# Nanobody substitutions against a RelE/ParE family toxin

The target is a type II toxin-antitoxin system RelE/ParE family toxin from Legionellales.

Target sequence: MKIIKTKHFDKWAIKNRVSDESLNIAAKEIAIEIYEANYGGGVIKKRVANKGRGKSGSTRSIVAFKKGKHCFFVFGFEKNAKSDISSNEEKAFKIVAKSLLAYSDVEIDKLIEEGALVGVENE

Starting nanobody, numbered sequentially: ELQLVESGGGLVQAGGSLTVSCAASGDLDTYLRIGWSRQAPGKERELVAEIILNVVKQYADTVKGRFTISRDNAKNTLYLQMNSLKPEDTAMYYCAASGTVREGNDFEHWGQGTQVTVSG

Co-folded model of the target and the binder:
């Protein structure tokens, strides 16, 4: 299972001090069905720890995941800035998740090479 | 503040092709939706094409198969390639971007537009 960020999420994670280590932990928890919400269509809300200055554990990630597929971090937010995603956002994330979860490994590697996706380094 | 500047509009004969461009002053990678809408005289603005999270391209049914949205990350520029143009494609074409995922023409930032006129 590869752990992958959208380009948008990668920039957000850097700004909000969400490390690849925290994403690896979150993805392992998702794989054993530990998460905050399942919107259907492979769209999951997951709490992700952030480190450095500020409140620990205050971030949430929208993740595209299905068992036997890769794990894609799509969108992130802080709980104090946004309580939950809207119905319109949920619908759009389902469209994105459908595309991401349908990609082959070759297509994913091409998207990473083009800079539309960013791999998460395992430890 | 994100600034969007369209260019490349003009007069073209029916059946012809045209590419319109949108230069952005800020990093388009930080926006969830980037796209093109159009407005013909006396009509409502119509979403033509968009890119969501740099992954998914969507098109209006009226342009599907004829128009292609793309971007050049190095130049921070959005494009709309328009082929097999029809008089019905005559409109002011607007570049748009949003930091939130909303539907339709609900974008946070708009350009001033570039006129495309299809004769014949």
């Amino acid at each position: 299972m590869k752990i992958i960020k959208t380009k948008h999420f990668d920039k957000w994670a850097i700004k909000n001090r969400v490390s690849d280590e925290s994403l690896n932990i979150a993805a392992k928890e998702i794989a054993i069905e530990i998460y905050e919400a399942n919107y259907g269509g492979g769209v999951i809300k997951k709490r992700v720890a952030n480190k450095g200055r500020g409140k620990s554990g205050s971030t949430r990630s929208i993740v595209a995941f299905k068992k036997g597929k890769h794990c894609f971090f799509v969108f992130g937010f802080e709980k104090n800035a946004k309580s939950d995603i809207s119905s319109n956002e949920e619908k759009a994330f389902k469209i994105v998740a459908k595309s991401l979860l349908a990609y082959s490994d070759v297509e994913i590697d091409k998207l990473i090479e083009e800079g539309a996706l960013v791999g998460v380094e395992n430890e | 503040e994100l600034q969007l500047v369209e260019s490349g509009g003009g007069l073209v004969q029916a059946g012809g092709s045209l590419t319109v461009s949108c230069a952005a002053s800020g990093d388009l990678d930080t926006y969830l939706r980037i796209g093109w809408s159009r407005q013909a005289p006396g009509k409502e603005r119509e979403l033509v094409a968009e890119i969501i999270l740099n992954v998914v391209k969507q098109y209006a049914d009226t342009v599907k198969g004829r128009f292609t949205i793309s971007r050049d990350n190095a130049k921070n520029t959005l494009y709309l390639q328009m082929n097999s143009l029809k008089p019905e494609d005559t409109a002011m074409y607007y570049c748009a971007a949003s930091g939130t995922v909303r539907e339709g023409n609900d974008f946070e930032h708009w350009g001033q537009g570039t006129q495309v006129t299809v004769s014949g």

All structures and outcomes here are computed rather than measured, with each substitution's effect inferred from the predicted interface.

## Round 1: N54I

N54I replaces a CDR2 asparagine that only grazes target K7 and A116. Set against the parent sequence, the variant's predicted binding is inferior. The model cannot place it reliably, so there are no trustworthy contacts to explain the loss. The asparagine stays.

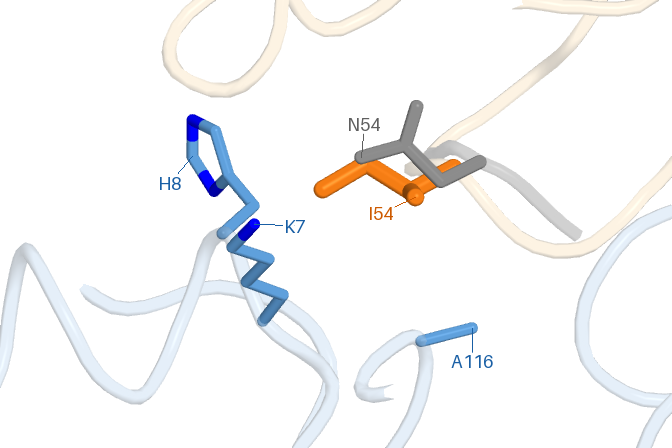
N54I beside target K7, H8 and A116, with the old side chain gray, the new one orange and target residues blue. These views use one predicted model apiece and draw its polar contacts as dashes; the text goes by what most predictions agree on, which may be fewer bonds.

## Round 2: V101K

Let's talk about V101K, in CDR3, where valine rests against the target's helical residues E89, A92 and F93. It leaves predicted binding about the same. The lysine finds no lasting partner, even in the acidic E89, and binder L32 loses its packing on target F75. The contacts don't explain why this costs so little. The parent keeps valine.

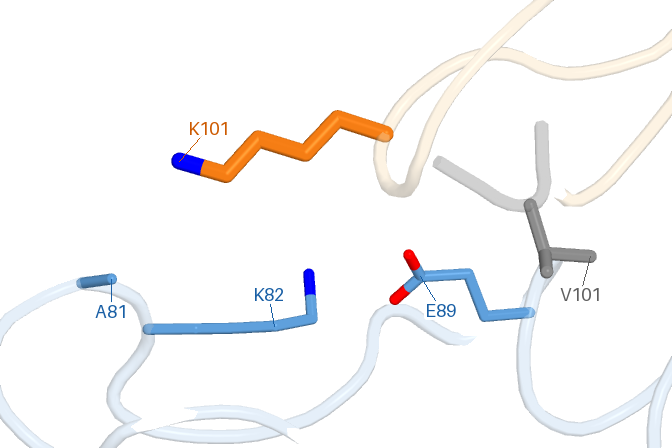
V101K with target A81, K82 and E89, the old binder superimposed on the new pose.

## Round 3: V101Y

V101Y puts an aromatic ring in place of the same valine, opposite target E89, A92 and F93. Relative to the parent sequence, it makes the nanobody a better predicted binder, and it is carried forward. The tyrosine keeps E89 and A92 and trades F93 for target N88. Its broad ring probably covers this helical surface better than valine can.

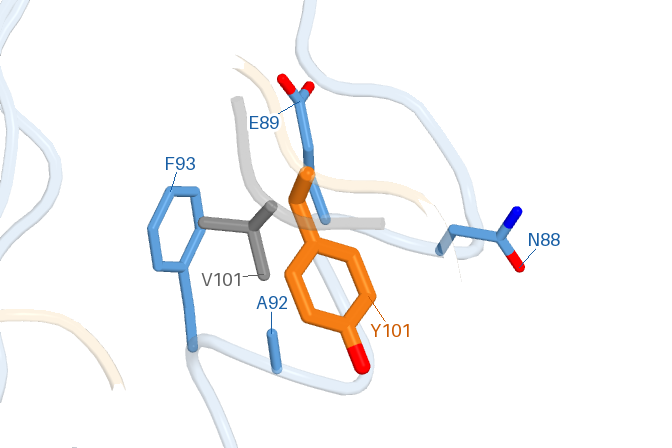
V101Y with target N88, E89, A92 and F93.

## Round 4: D29S

D29S removes a CDR1 aspartate that lies against target K7 and K11 and forms a salt bridge with the latter. Predicted affinity decreases from that of the parent. Serine merely brushes target K7, H8 and K11, although binder T30 now packs against K11. A short, neutral side chain is presumably a poor match for these lysines, and D29 is retained.

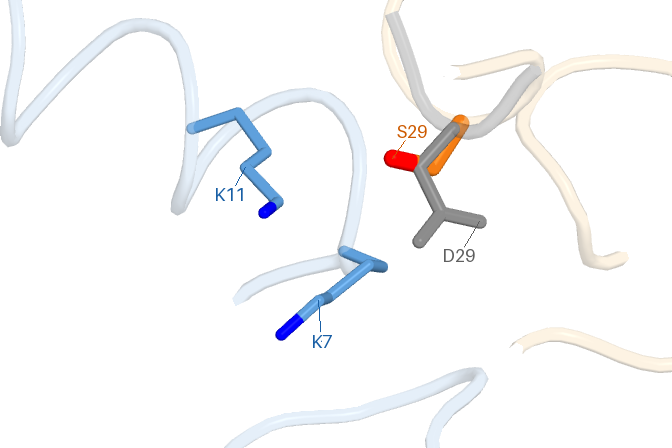
D29S with target K7 and K11.

## Round 5: D27Q

D27Q exchanges the nearby CDR1 aspartate, also salt-bridged to target K11, for a longer, neutral amide. The modelled interface binds far worse, so D27 stays. Glutamine makes no persistent contact. Elsewhere, binder T30 gains packing on target K11, while binder V55 gains packing on target L117 and a backbone hydrogen bond to target Y103. These apparently cannot make up for the lost charge pair.

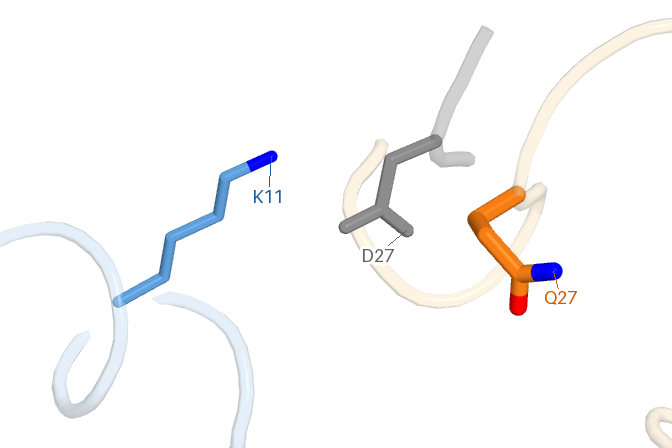
D27Q with target K11.

## Round 6: V55M

V55M lengthens a CDR2 side chain that sits against target L100 and Y103. Compared with the parent sequence, its computed binding is far inferior, and valine is kept. Methionine holds on to L100 alone. Binder E103 loses its salt bridge to target K91, though binder D29 gains one to target K7 and binder T30 meets target K11. A long, flexible chain may fit here less well than compact valine.

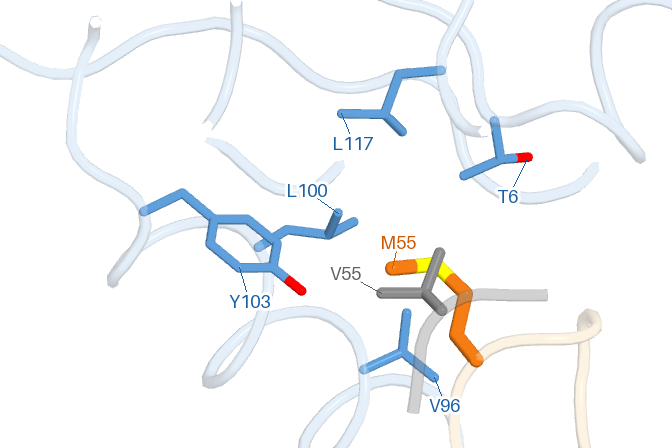
V55M with target T6, V96, L100, Y103 and L117.

## Round 7: N54S

Consider N54S, which shortens the CDR2 asparagine that, in the current parent, just skims target K7, H8 and A116. It helps predicted binding and joins V101Y in the parent sequence. Serine hydrogen-bonds to the backbone of target K7 and H8. Next door, binder V55 adds packing on target L111, A116 and L117, although binder L32 leaves target F75. The small hydroxyl side chain probably anchors the loop and lets its neighbour settle in.

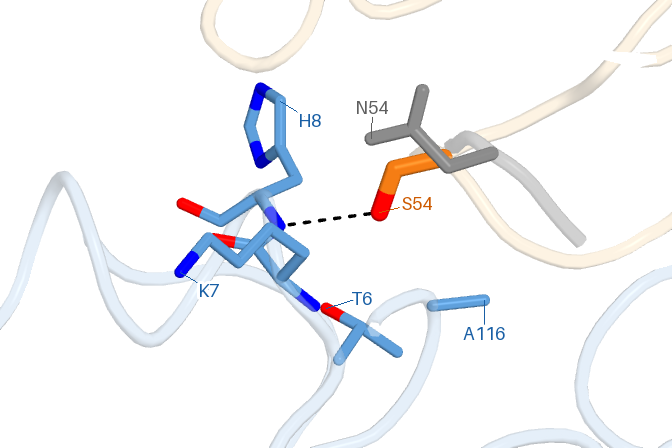
N54S with target T6, K7, H8 and A116.

## Round 8: S54M

S54M swaps that serine, bonded to the backbone of target K7 and H8, for a long nonpolar residue. It makes the nanobody a poorer predicted binder than its parent, so serine remains. Methionine only grazes target A116. Binder L53 loses target V74, and binder V55 loses target L111 and A116. Together with N54I, this suggests the position needs a small hydrogen-bonding group and tolerates hydrophobic bulk badly.

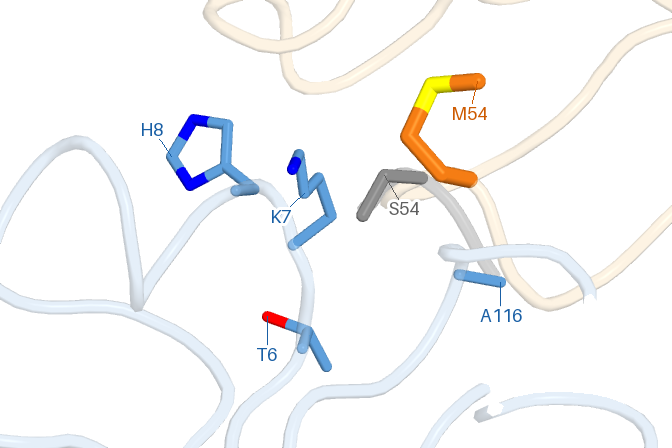
S54M with target T6, K7, H8 and A116.

## Round 9: V55S

V55S places a small polar residue where valine now nestles among target L100, L111, A116 and L117. With the parent as reference, expected affinity falls sharply. Serine makes only glancing contact with target T6 and V96, while binder L32 regains target F75. Leaving the hydrophobic patch uncovered is the likely cost, and V55 stays.

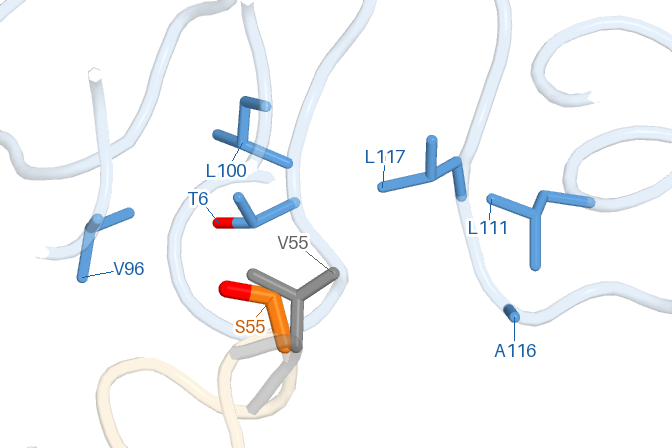
V55S with target T6, V96, L100, L111, A116 and L117.

## Round 10: Y101P

Y101P replaces the CDR3 tyrosine, which in this parent lies on target N88 and A92. The interface is predicted to bind far worse, and tyrosine is retained. Proline touches target E89 and F93 instead. Binder L53 trades target F93 for T6, binder S54 loses its bond to target H8, and binder V55 leaves target L111, though binder D29 gains a salt bridge to target K7. Removing the aromatic ring while constraining the backbone may shift how the whole nanobody sits.

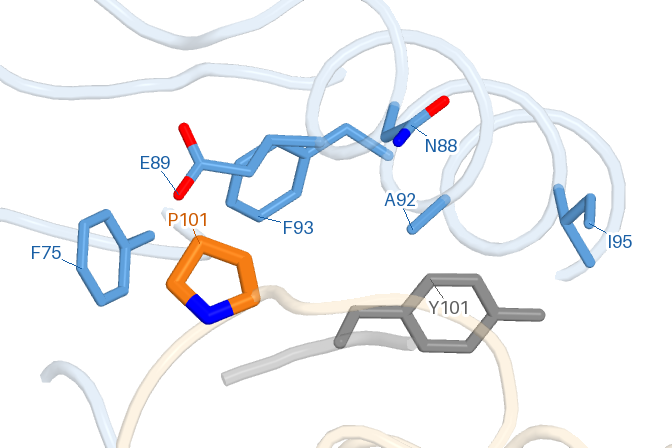
Y101P with target F75, N88, E89, A92, F93 and I95.

## Round 11: Q58N

Q58N trims a methylene from a CDR2 glutamine that leans on target I95. Against the parent sequence, modelled binding proves inferior. Asparagine has no stable contact, and binder V56 comes away from target S99. Since the amide is preserved, reach is probably what matters. The parent keeps Q58.

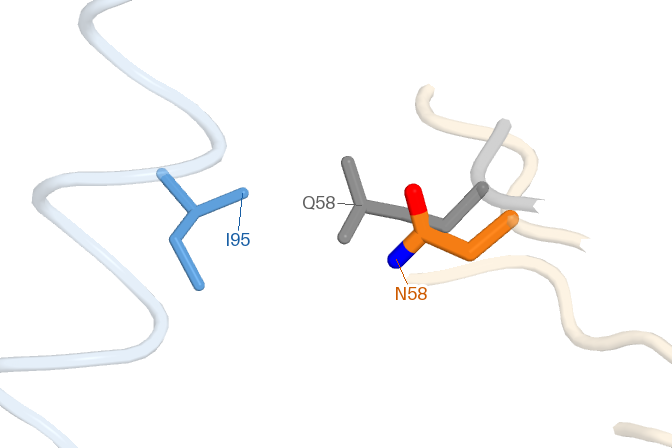
Q58N with target I95.

## Round 12: V55L

Take V55L, which enlarges the valine lodged against target L100, L111, A116 and L117 while keeping it aliphatic. It hurts predicted binding and is not adopted. Leucine packs against target T6 instead. Binder L53, S54 and V56 lose contacts with target V74, H8 and S99, respectively, although binder D29 gains a salt bridge to target K7 and binder L32 reaches target F75 and F93. With methionine and serine also disfavoured, the site seems to select for valine's shape as well as its hydrophobicity.

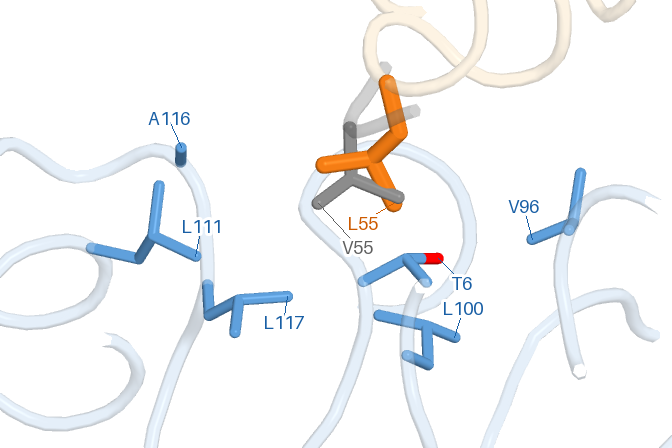
V55L with target T6, V96, L100, L111, A116 and L117.

## Round 13: Y31F

Y31F takes the hydroxyl off a CDR1 tyrosine in marginal contact with target H8. Relative to the parent, it gives a roughly equivalent predicted binder. Phenylalanine touches H8 just as lightly, and binder L32 picks up target F75. The hydroxyl appears to contribute little, and the parent sequence is unchanged.

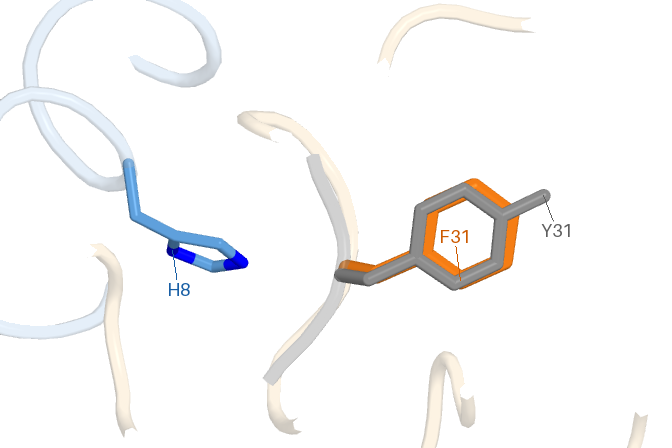
Y31F with target H8.

## Round 14: E103P

E103P removes a CDR3 glutamate that forms a salt bridge with target K91. Computed affinity decreases relative to the parent, so glutamate stays. Proline scarcely reaches target N88, and binder V55 and V56 lose target A116 and S99, respectively. The lost charge, the stiffer backbone or both could be responsible.

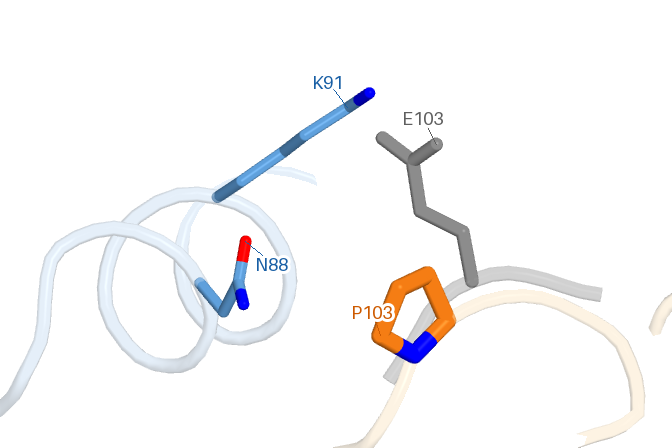
E103P with target N88 and K91.

## Round 15: L32F

L32F introduces a ring at a CDR1 leucine that, in this parent, only brushes target H8. The modelled interface binds better, and the substitution is kept. Phenylalanine packs against target F75, on a strand, and A92 and F93, on a helix. Binder L53 gives up target V96, and binder V55 gives up target A116. Leucine's contact with F75 comes and goes between variants, so the larger ring plausibly fills a space that leucine only partly occupies.

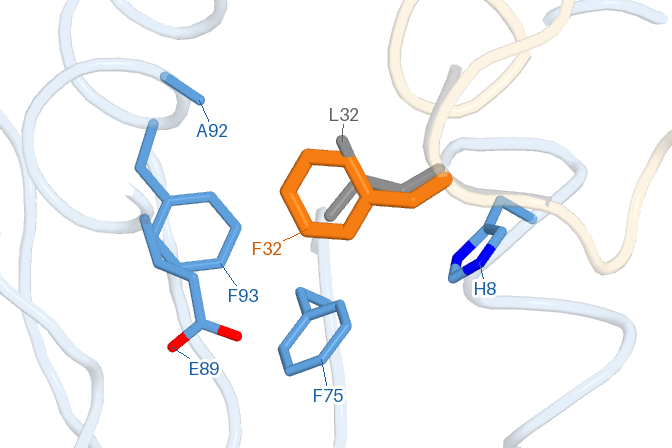
L32F with target H8, F75, E89, A92 and F93.

## L32F+N54S+V101Y

The best design of the series carries L32F+N54S+V101Y. It is predicted to bind far better than the starting nanobody, and its interface is modelled with confidence.

Final sequence: ELQLVESGGGLVQAGGSLTVSCAASGDLDTYFRIGWSRQAPGKERELVAEIILSVVKQYADTVKGRFTISRDNAKNTLYLQMNSLKPEDTAMYYCAASGTYREGNDFEHWGQGTQVTVSG

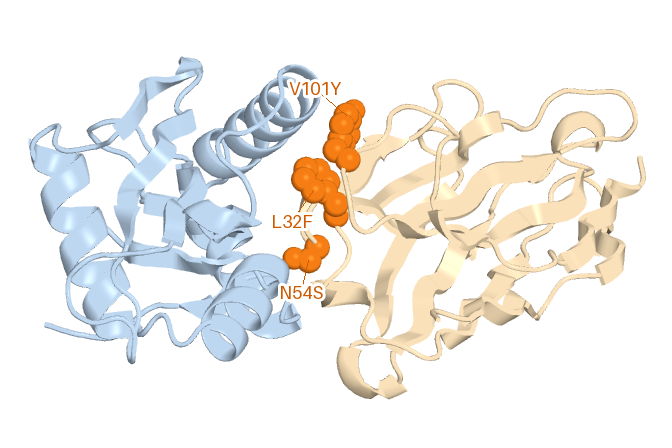
The whole final complex, with the target pale blue, the binder pale orange and the side chains of L32F+N54S+V101Y as orange spheres.

The predictions favour a binder that meets this target's lysines with acids: D27 and D29 beside target K11 and K7, with D27 especially sensitive, and glutamate at 103, which can pair with target K91. They also favour aromatic rings against the helix bearing target A92. Phenylalanine at binder position 32 spans target F75, A92 and F93, while tyrosine at 101 covers target N88, E89 and A92.

In CDR2, the predicted preference is for a close fit. Serine at 54 bonds to the backbone of target K7 and H8, valine at 55 sits on target L100 and L117, and glutamine at 58 is preferred to the shorter asparagine. Binder I52, L53 and V56 add hydrophobic packing around target F93 and V96, though no round varies them.

The changes to avoid, according to these predictions, are neutralizing the CDR1 aspartates, putting hydrophobic bulk at 54, making 55 longer or polar, and placing proline at 101 or 103.